Q: What surface does this nanobody cover on its target, a carboxypeptidase regulatory-like domain-containing protein from unclassified Acidobacteriota?

Target: MFSQPRPLLGQARPLLAQARNDPYVRYPAPPKSQAAIKNLVGEVVSSQGAKLAQAVVHLKDKKTLEVKTRIADAEGKYVFKGLDRDADYEVHAEYQGASSPNKNVSHFDDRDEIYLVLEIPSK

Starting nanobody: QVQLVESGGGLVQAGGSLRLSCVVSGSVINLHNMGWYRQAPGKQRELVAAINTGGNTYYVDSVKGRFTISKDNAKKTVYLQMNSLKPEDTADYFCNLRLRGRSYQTVWGQGTQVTVSS

Predicted structure:
Amino acid sequence: MFSQPRPLLGQARPLLAQARNDPYVRYPAPPKSQAAIKNLVGEVVSSQGAKLAQAVVHLKDKKTLEVKTRIADAEGKYVFKGLDRDADYEVHAEYQGASSPNKNVSHFDDRDEIYLVLEIPSK
Amino acid sequence: QVQLVESGGGLVQAGGSLRLSCVVSGSVINLHNMGWYRQAPGKQRELVAAINTGGNTYYVDSVKGRFTISKDNAKKTVYLQMNSLKPEDTADYFCNLRLRGRSYQTVWGQGTQVTVSS
């Protein structure tokens, strides 16, 4: 698990962001760090805990119905970067004809990086 | 510097109730997005319940109807009322606050252990 959130920075802006009483956006900000950073990372495993390389992970935006797909790496790991903080998603994995249960990624979950293990059930 | 301190955990029999409190100290005028997360041994931390500035709430499916999140802005406190507890609810429970400002900041508490015996 990552224990170090990135510093959120300080603020690239459209005009709205500055309009305010923020006297300080003049240098790097943690340049990159913005409120919009939200990542989903995790692993696909069997019911016995084995890491499942080549599992296919589907991330569905529940409002737009757009689906993004990733293939788990040799250690069973997957990554989706740049999630919309205002969106709700559901995620599941498929491996050799079996599917994990769906898990939700709620817009209420304010973490910058969410770690989810997706378990392919045994039959 | 904002700090969160959870309390109210303990050992309880299945079917029992506990009320967790998360007290926010430091310079926070109004509570913003607050959440309760839990982590059982060997598992990932998961979001259990959340409340936003407008009072809208979220609950993970496994606790809907049993848990209630609420806040008291005057006391700078967020509560989690946990009813009809099950052994599966056994975990460390953590309060989380996301601050808005020039830099967004996420603050976690130290956790409070809830153990539900069967």

A: Mainly a loop bearing aromatic F108, acidic D109, D110 and D112, and basic R111. The binder's CDR2 packs against F108, its framework meets D109 and R111, and CDR1 and CDR3 reach D110. Numbering is sequential along each chain. Every structure and binding effect here comes from computation, not experiment.

Q: What is expected of Y58F+Y104W relative to the start?

A: Binding is predicted to be much impaired, so the start remains the current lead. Binder Y58 rests against target S106 and F108, and Y104 against target A35. The mutant cannot be placed reliably, so its contacts offer no explanation.

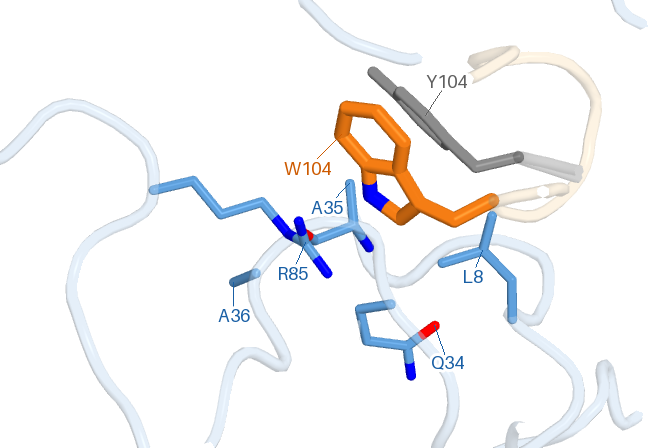
Y104W overlaid on the earlier pose, with the old side chain gray, the new orange, and target residues including A35 and R85 blue. The close-ups each come from a single predicted structure, whose polar contacts are dashed; some don't hold up in repeat predictions, and the text doesn't count them.

Q: Would G54D+R98T outcompete the current lead?

A: Yes, by a wide predicted margin, and both swaps carry forward. Binder R98 forms a salt bridge with target D112 but lies near positive R85. In a new pose, the smaller T98 hydrogen-bonds to target D110, plausibly avoiding that repulsion. Binder position 54 has no stable contact either way, though it may still contribute.

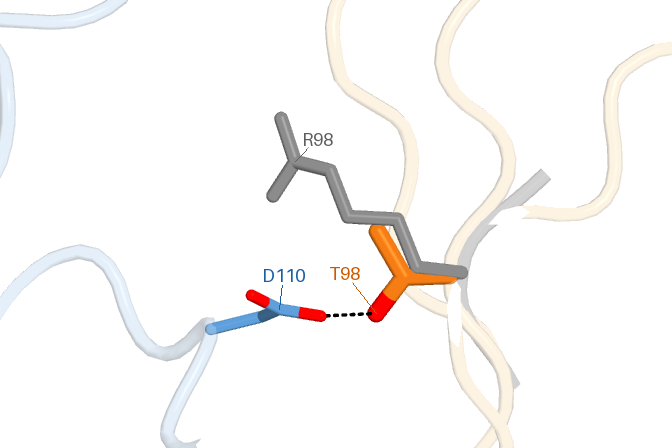
R98T beside target D110, with the old binder overlaid on the new pose.

Q: Could Y104H+T106N boost binding?

A: Yes, it is expected to, and this mutant becomes the current lead. Binder Y104 by now packs against target R85 and hydrogen-bonds to D110. H104 bonds to R85, D110 and D112, perhaps because its ring can both donate and accept hydrogen bonds. Binder N106 bonds to the backbone of D110, a residue T106 only grazes. As the pose shifts, binder R100 gains a salt bridge to D110, and binder N33 trades its D110 bond for the F108 backbone.

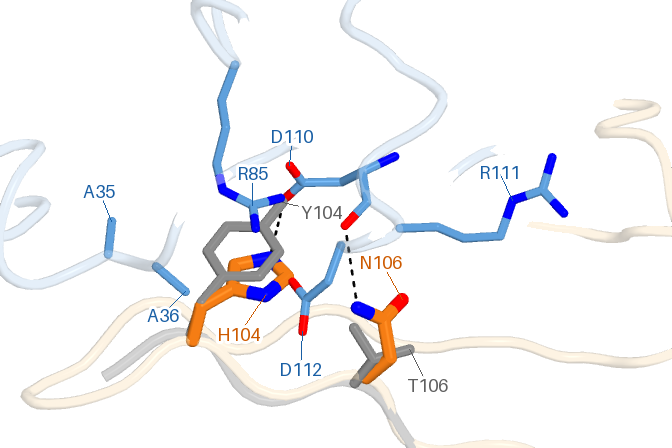
Y104H+T106N near target R85, D110 and D112, with the old binder overlaid on the new pose.

Q: After Y58R+H104L, does it bind more or less tightly?

A: Far less tightly, the prediction suggests, with no dependable pose. Leucine cannot supply binder H104's side-chain hydrogen bonds, and arginine puts a charge beside target F108. Either could be responsible.

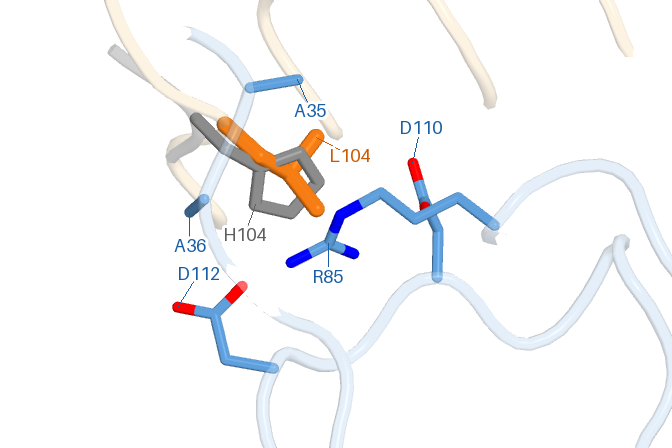
H104L overlaid on the earlier pose, near target R85, D110 and D112.

Q: Could N30F+H32V cost the binder some grip?

A: Yes, the modelled grip loosens. In CDR1, F30 packs against target Y27, which N30 only brushes, but V32 loses H32's light touch on target D110. Binder N33 and T98 also lose hydrogen bonds to the target loop, which may outweigh the added packing.

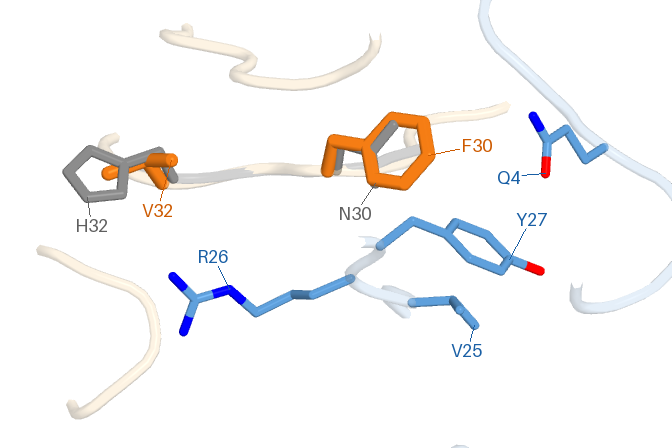
N30F+H32V near target R26 and Y27, with the old binder overlaid on the new pose.

Q: How should L31Q+T53D compare with the current lead?

A: Predicted binding is much impaired. Binder L31 and T53 rest against target P23 and R26 respectively; the mutant sits differently and keeps neither contact. Glutamine may suit proline's nonpolar ring poorly, and aspartate finds no salt bridge with R26.

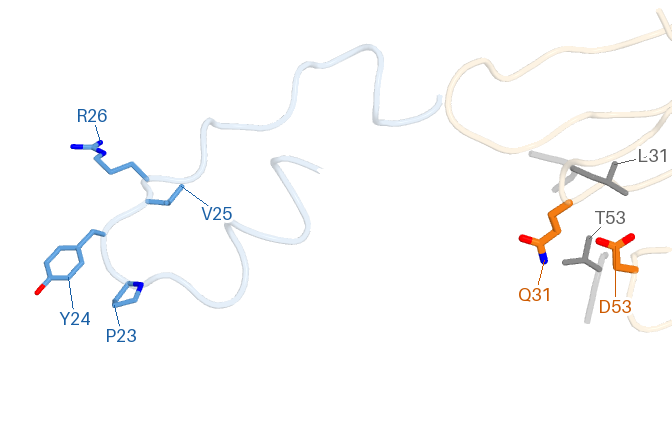
L31Q+T53D with target P23, Y24, V25 and R26.

Q: Would Y58N+H104N outcompete the current lead?

A: No, it is predicted to lose badly, and its placement is uncertain. Asparagine can hydrogen-bond, but it may lack binder H104's reach to the target's charged residues and Y58's broad face against target F108.

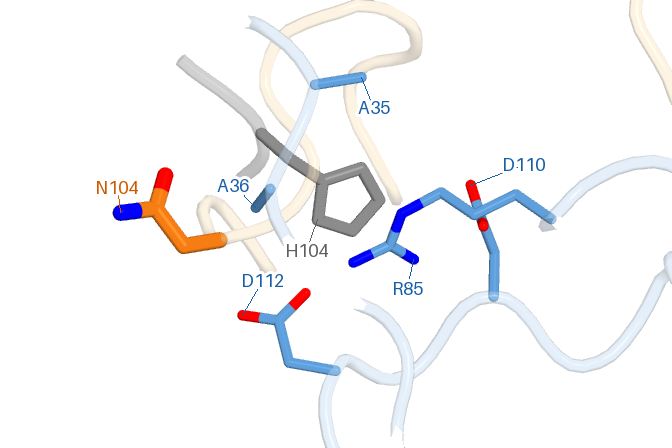
H104N overlaid on the earlier pose, near target R85, D110 and D112.

Q: Could I51Q+N52D strengthen binding?

A: No, computed binding stays about level, so neither swap is kept. With a shift in pose, binder Q51 grazes target F108, whereas I51 has no lasting contact. Binder D52 packs against F108 as N52 does, perhaps because their shapes are similar.

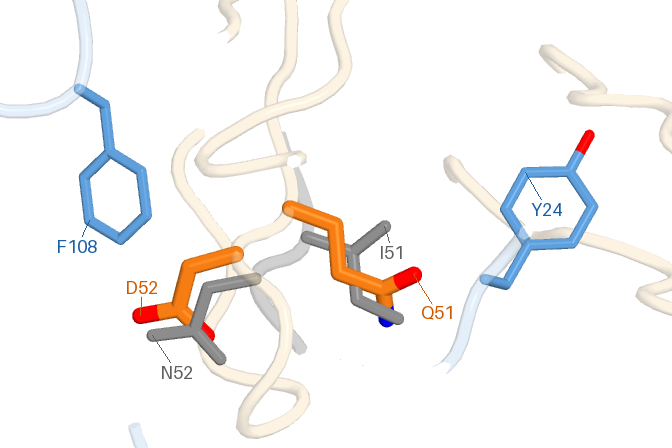
I51Q+N52D with target Y24 and F108.

Q: After Y58T+N106Y, is binding tighter or weaker?

A: Much weaker, by prediction, and no trustworthy pose emerges. Threonine offers target F108 less surface than binder Y58 does, while a bulky tyrosine may not fit where binder N106 bonds to the target's D110 backbone.

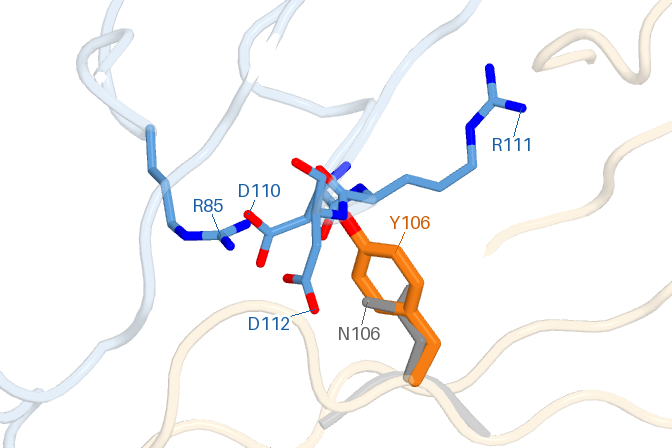
N106Y overlaid on the earlier pose, near target R85, D110, R111 and D112.

Q: Could R100E+H104Y loosen the grip?

A: Yes, the predicted grip loosens sharply. Binder R100 forms salt bridges with target D86 and D110, which would presumably repel glutamate. In a different pose, E100 pairs with target K103, and Y104 lies against target D109 without histidine's hydrogen bonds.

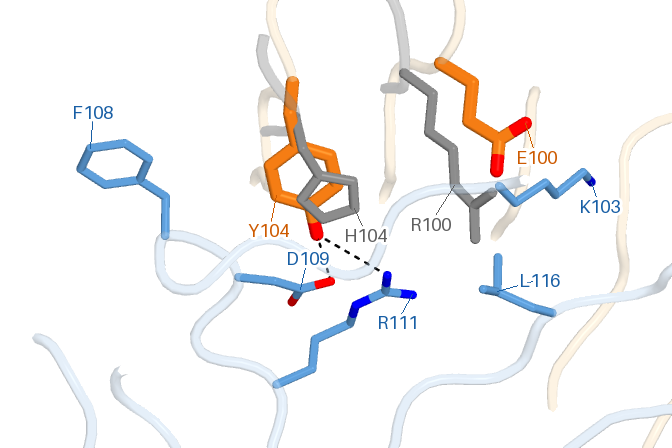
R100E+H104Y near target K103 and D109, with the old binder overlaid on the new pose.

Q: What is the expected outcome of L31E+Y58N?

A: Modelled binding is far poorer. Charged E31 gives up the binder's packing on target P23, and N58 keeps target F108 but loses S106. The shifted pose adds some contacts, but breaks binder R100's bridge to D86 and H104's bond to the D110 backbone.

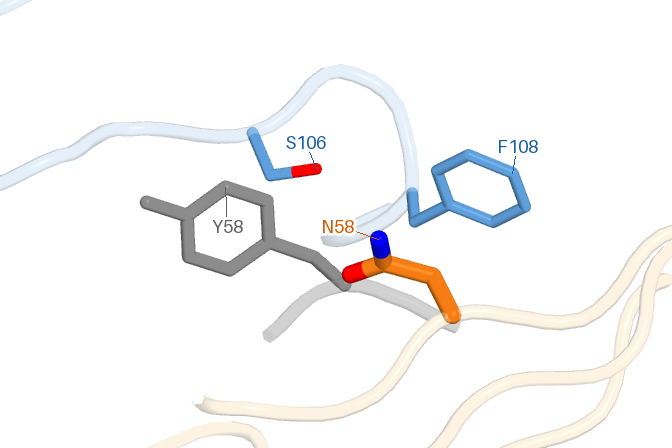
Y58N with target S106 and F108.

Q: Would I29L+R102I outcompete the current lead?

A: Plausibly not; they look evenly matched in prediction, and the lead stays. Binder L29 loses I29's faint contact with target R20, while I102 skims target Q34 just as R102 does. Both positions seem peripheral.

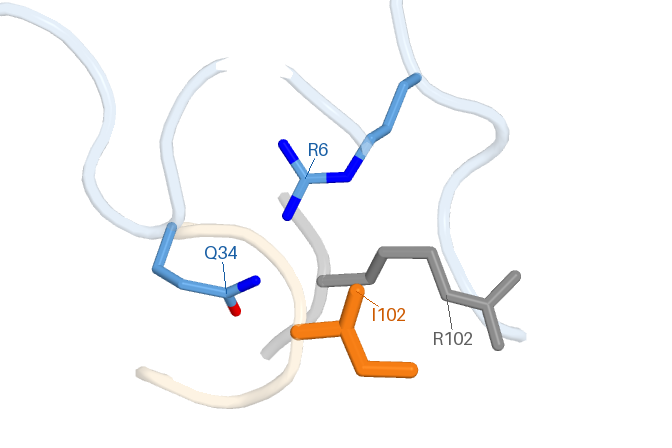
R102I with target R6 and Q34.

Q: Could N52D+T98R boost binding?

A: No, predicted binding falls greatly. Binder R98 regains its bridge to target D112, but sits near R85 again and lacks threonine's bond to D110. Binder R100 also loses target R85 and D86. Since binder D52 still meets F108 and is tolerated alongside I51Q, suspicion falls on the arginine.

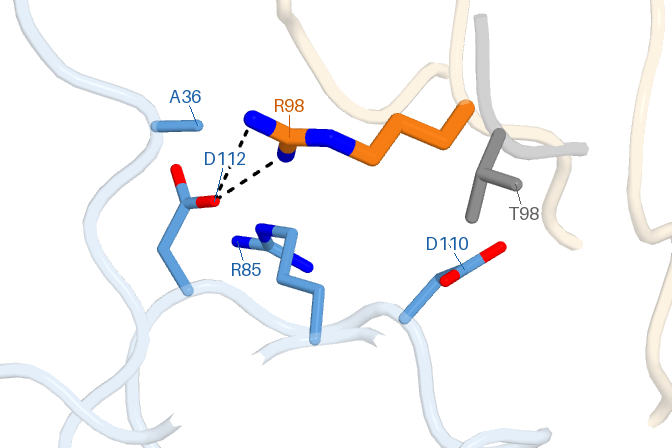
T98R with target A36, R85, D110 and D112.

Q: After N52L+Y58D, does it hold more or less firmly?

A: Far less firmly, as modelled. Both new CDR2 side chains still touch target F108, but the pose changes and position 58 loses target S106. A small, charged aspartate is plausibly a poor substitute for a ring here.

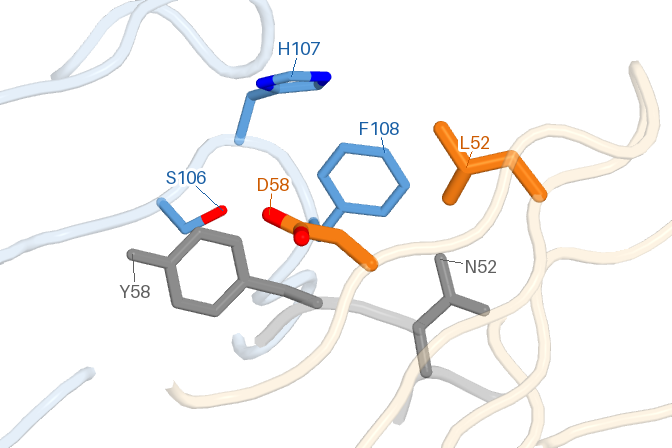
N52L+Y58D with target S106, H107 and F108.

Q: Could N56E+T57I cost any grip?

A: No, the computed grip stays about the same, and the current lead stands. These CDR2 positions only brush target F108 before and after, which may be why their chemistry matters little.

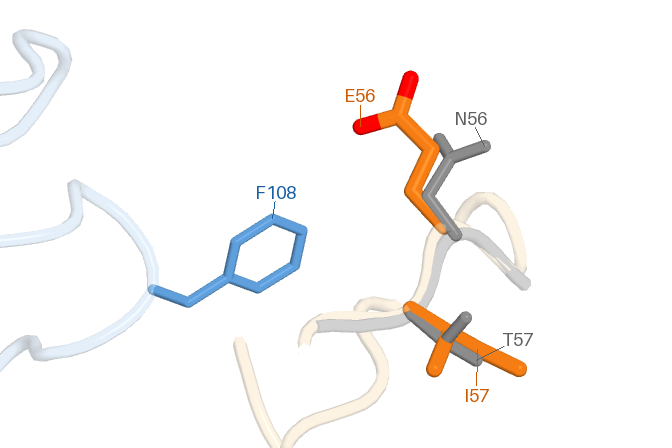
N56E+T57I near target F108, with the old binder overlaid on the new pose.

Q: How is M34I+H104E expected to fare?

A: Binding is predicted to suffer badly. Binder I34 loses methionine's packing against target Y24, and E104 keeps none of histidine's contacts, possibly repelled by target D110 and D112. A new bond from binder H32 to D110 does not appear to compensate.

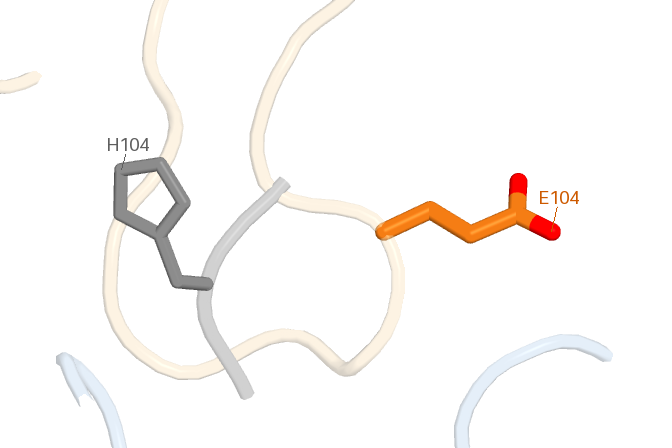
H104E, with the old binder overlaid on the new pose.

Q: Which design comes out best, and what does this target want?

A: The best carries G54D+R98T+Y104H+T106N and is predicted to bind far better than the start: QVQLVESGGGLVQAGGSLRLSCVVSGSVINLHNMGWYRQAPGKQRELVAAINTDGNTYYVDSVKGRFTISKDNAKKTVYLQMNSLKPEDTADYFCNLTLRGRSHQNVWGQGTQVTVSS

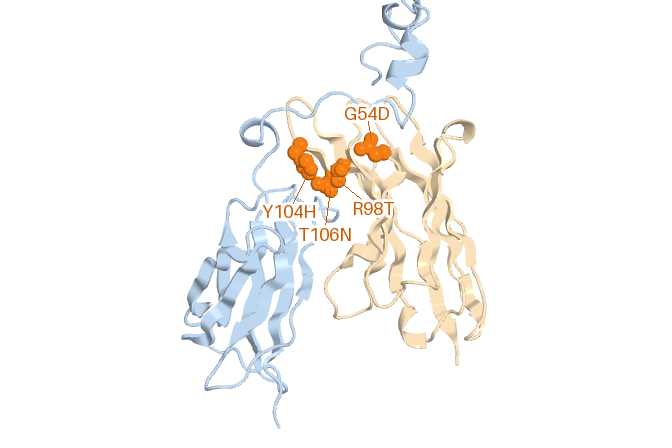
The whole final complex, target pale blue and binder pale orange, with side chains that differ from the start as orange spheres.

The predictions favor compact hydrogen-bonding side chains around target D110, namely binder T98, H104 and N106, with positive R100 bridging to target D86 and D110. They favor binder Y58 against target S106 and F108, supported by binder L47, A50 and N52. Nonpolar L31 and M34 in CDR1 cover target P23 and Y24, while framework Y37, R45 and W108 hold the target's D109 and R111 stretch.

They argue against arginine at binder position 98, acids at 100 or 104, and polar residues at 31. Every mutant replacing binder Y58 or H104 fares far worse, even with phenylalanine at 58. Because the swaps all come in pairs, each single-position preference remains an inference.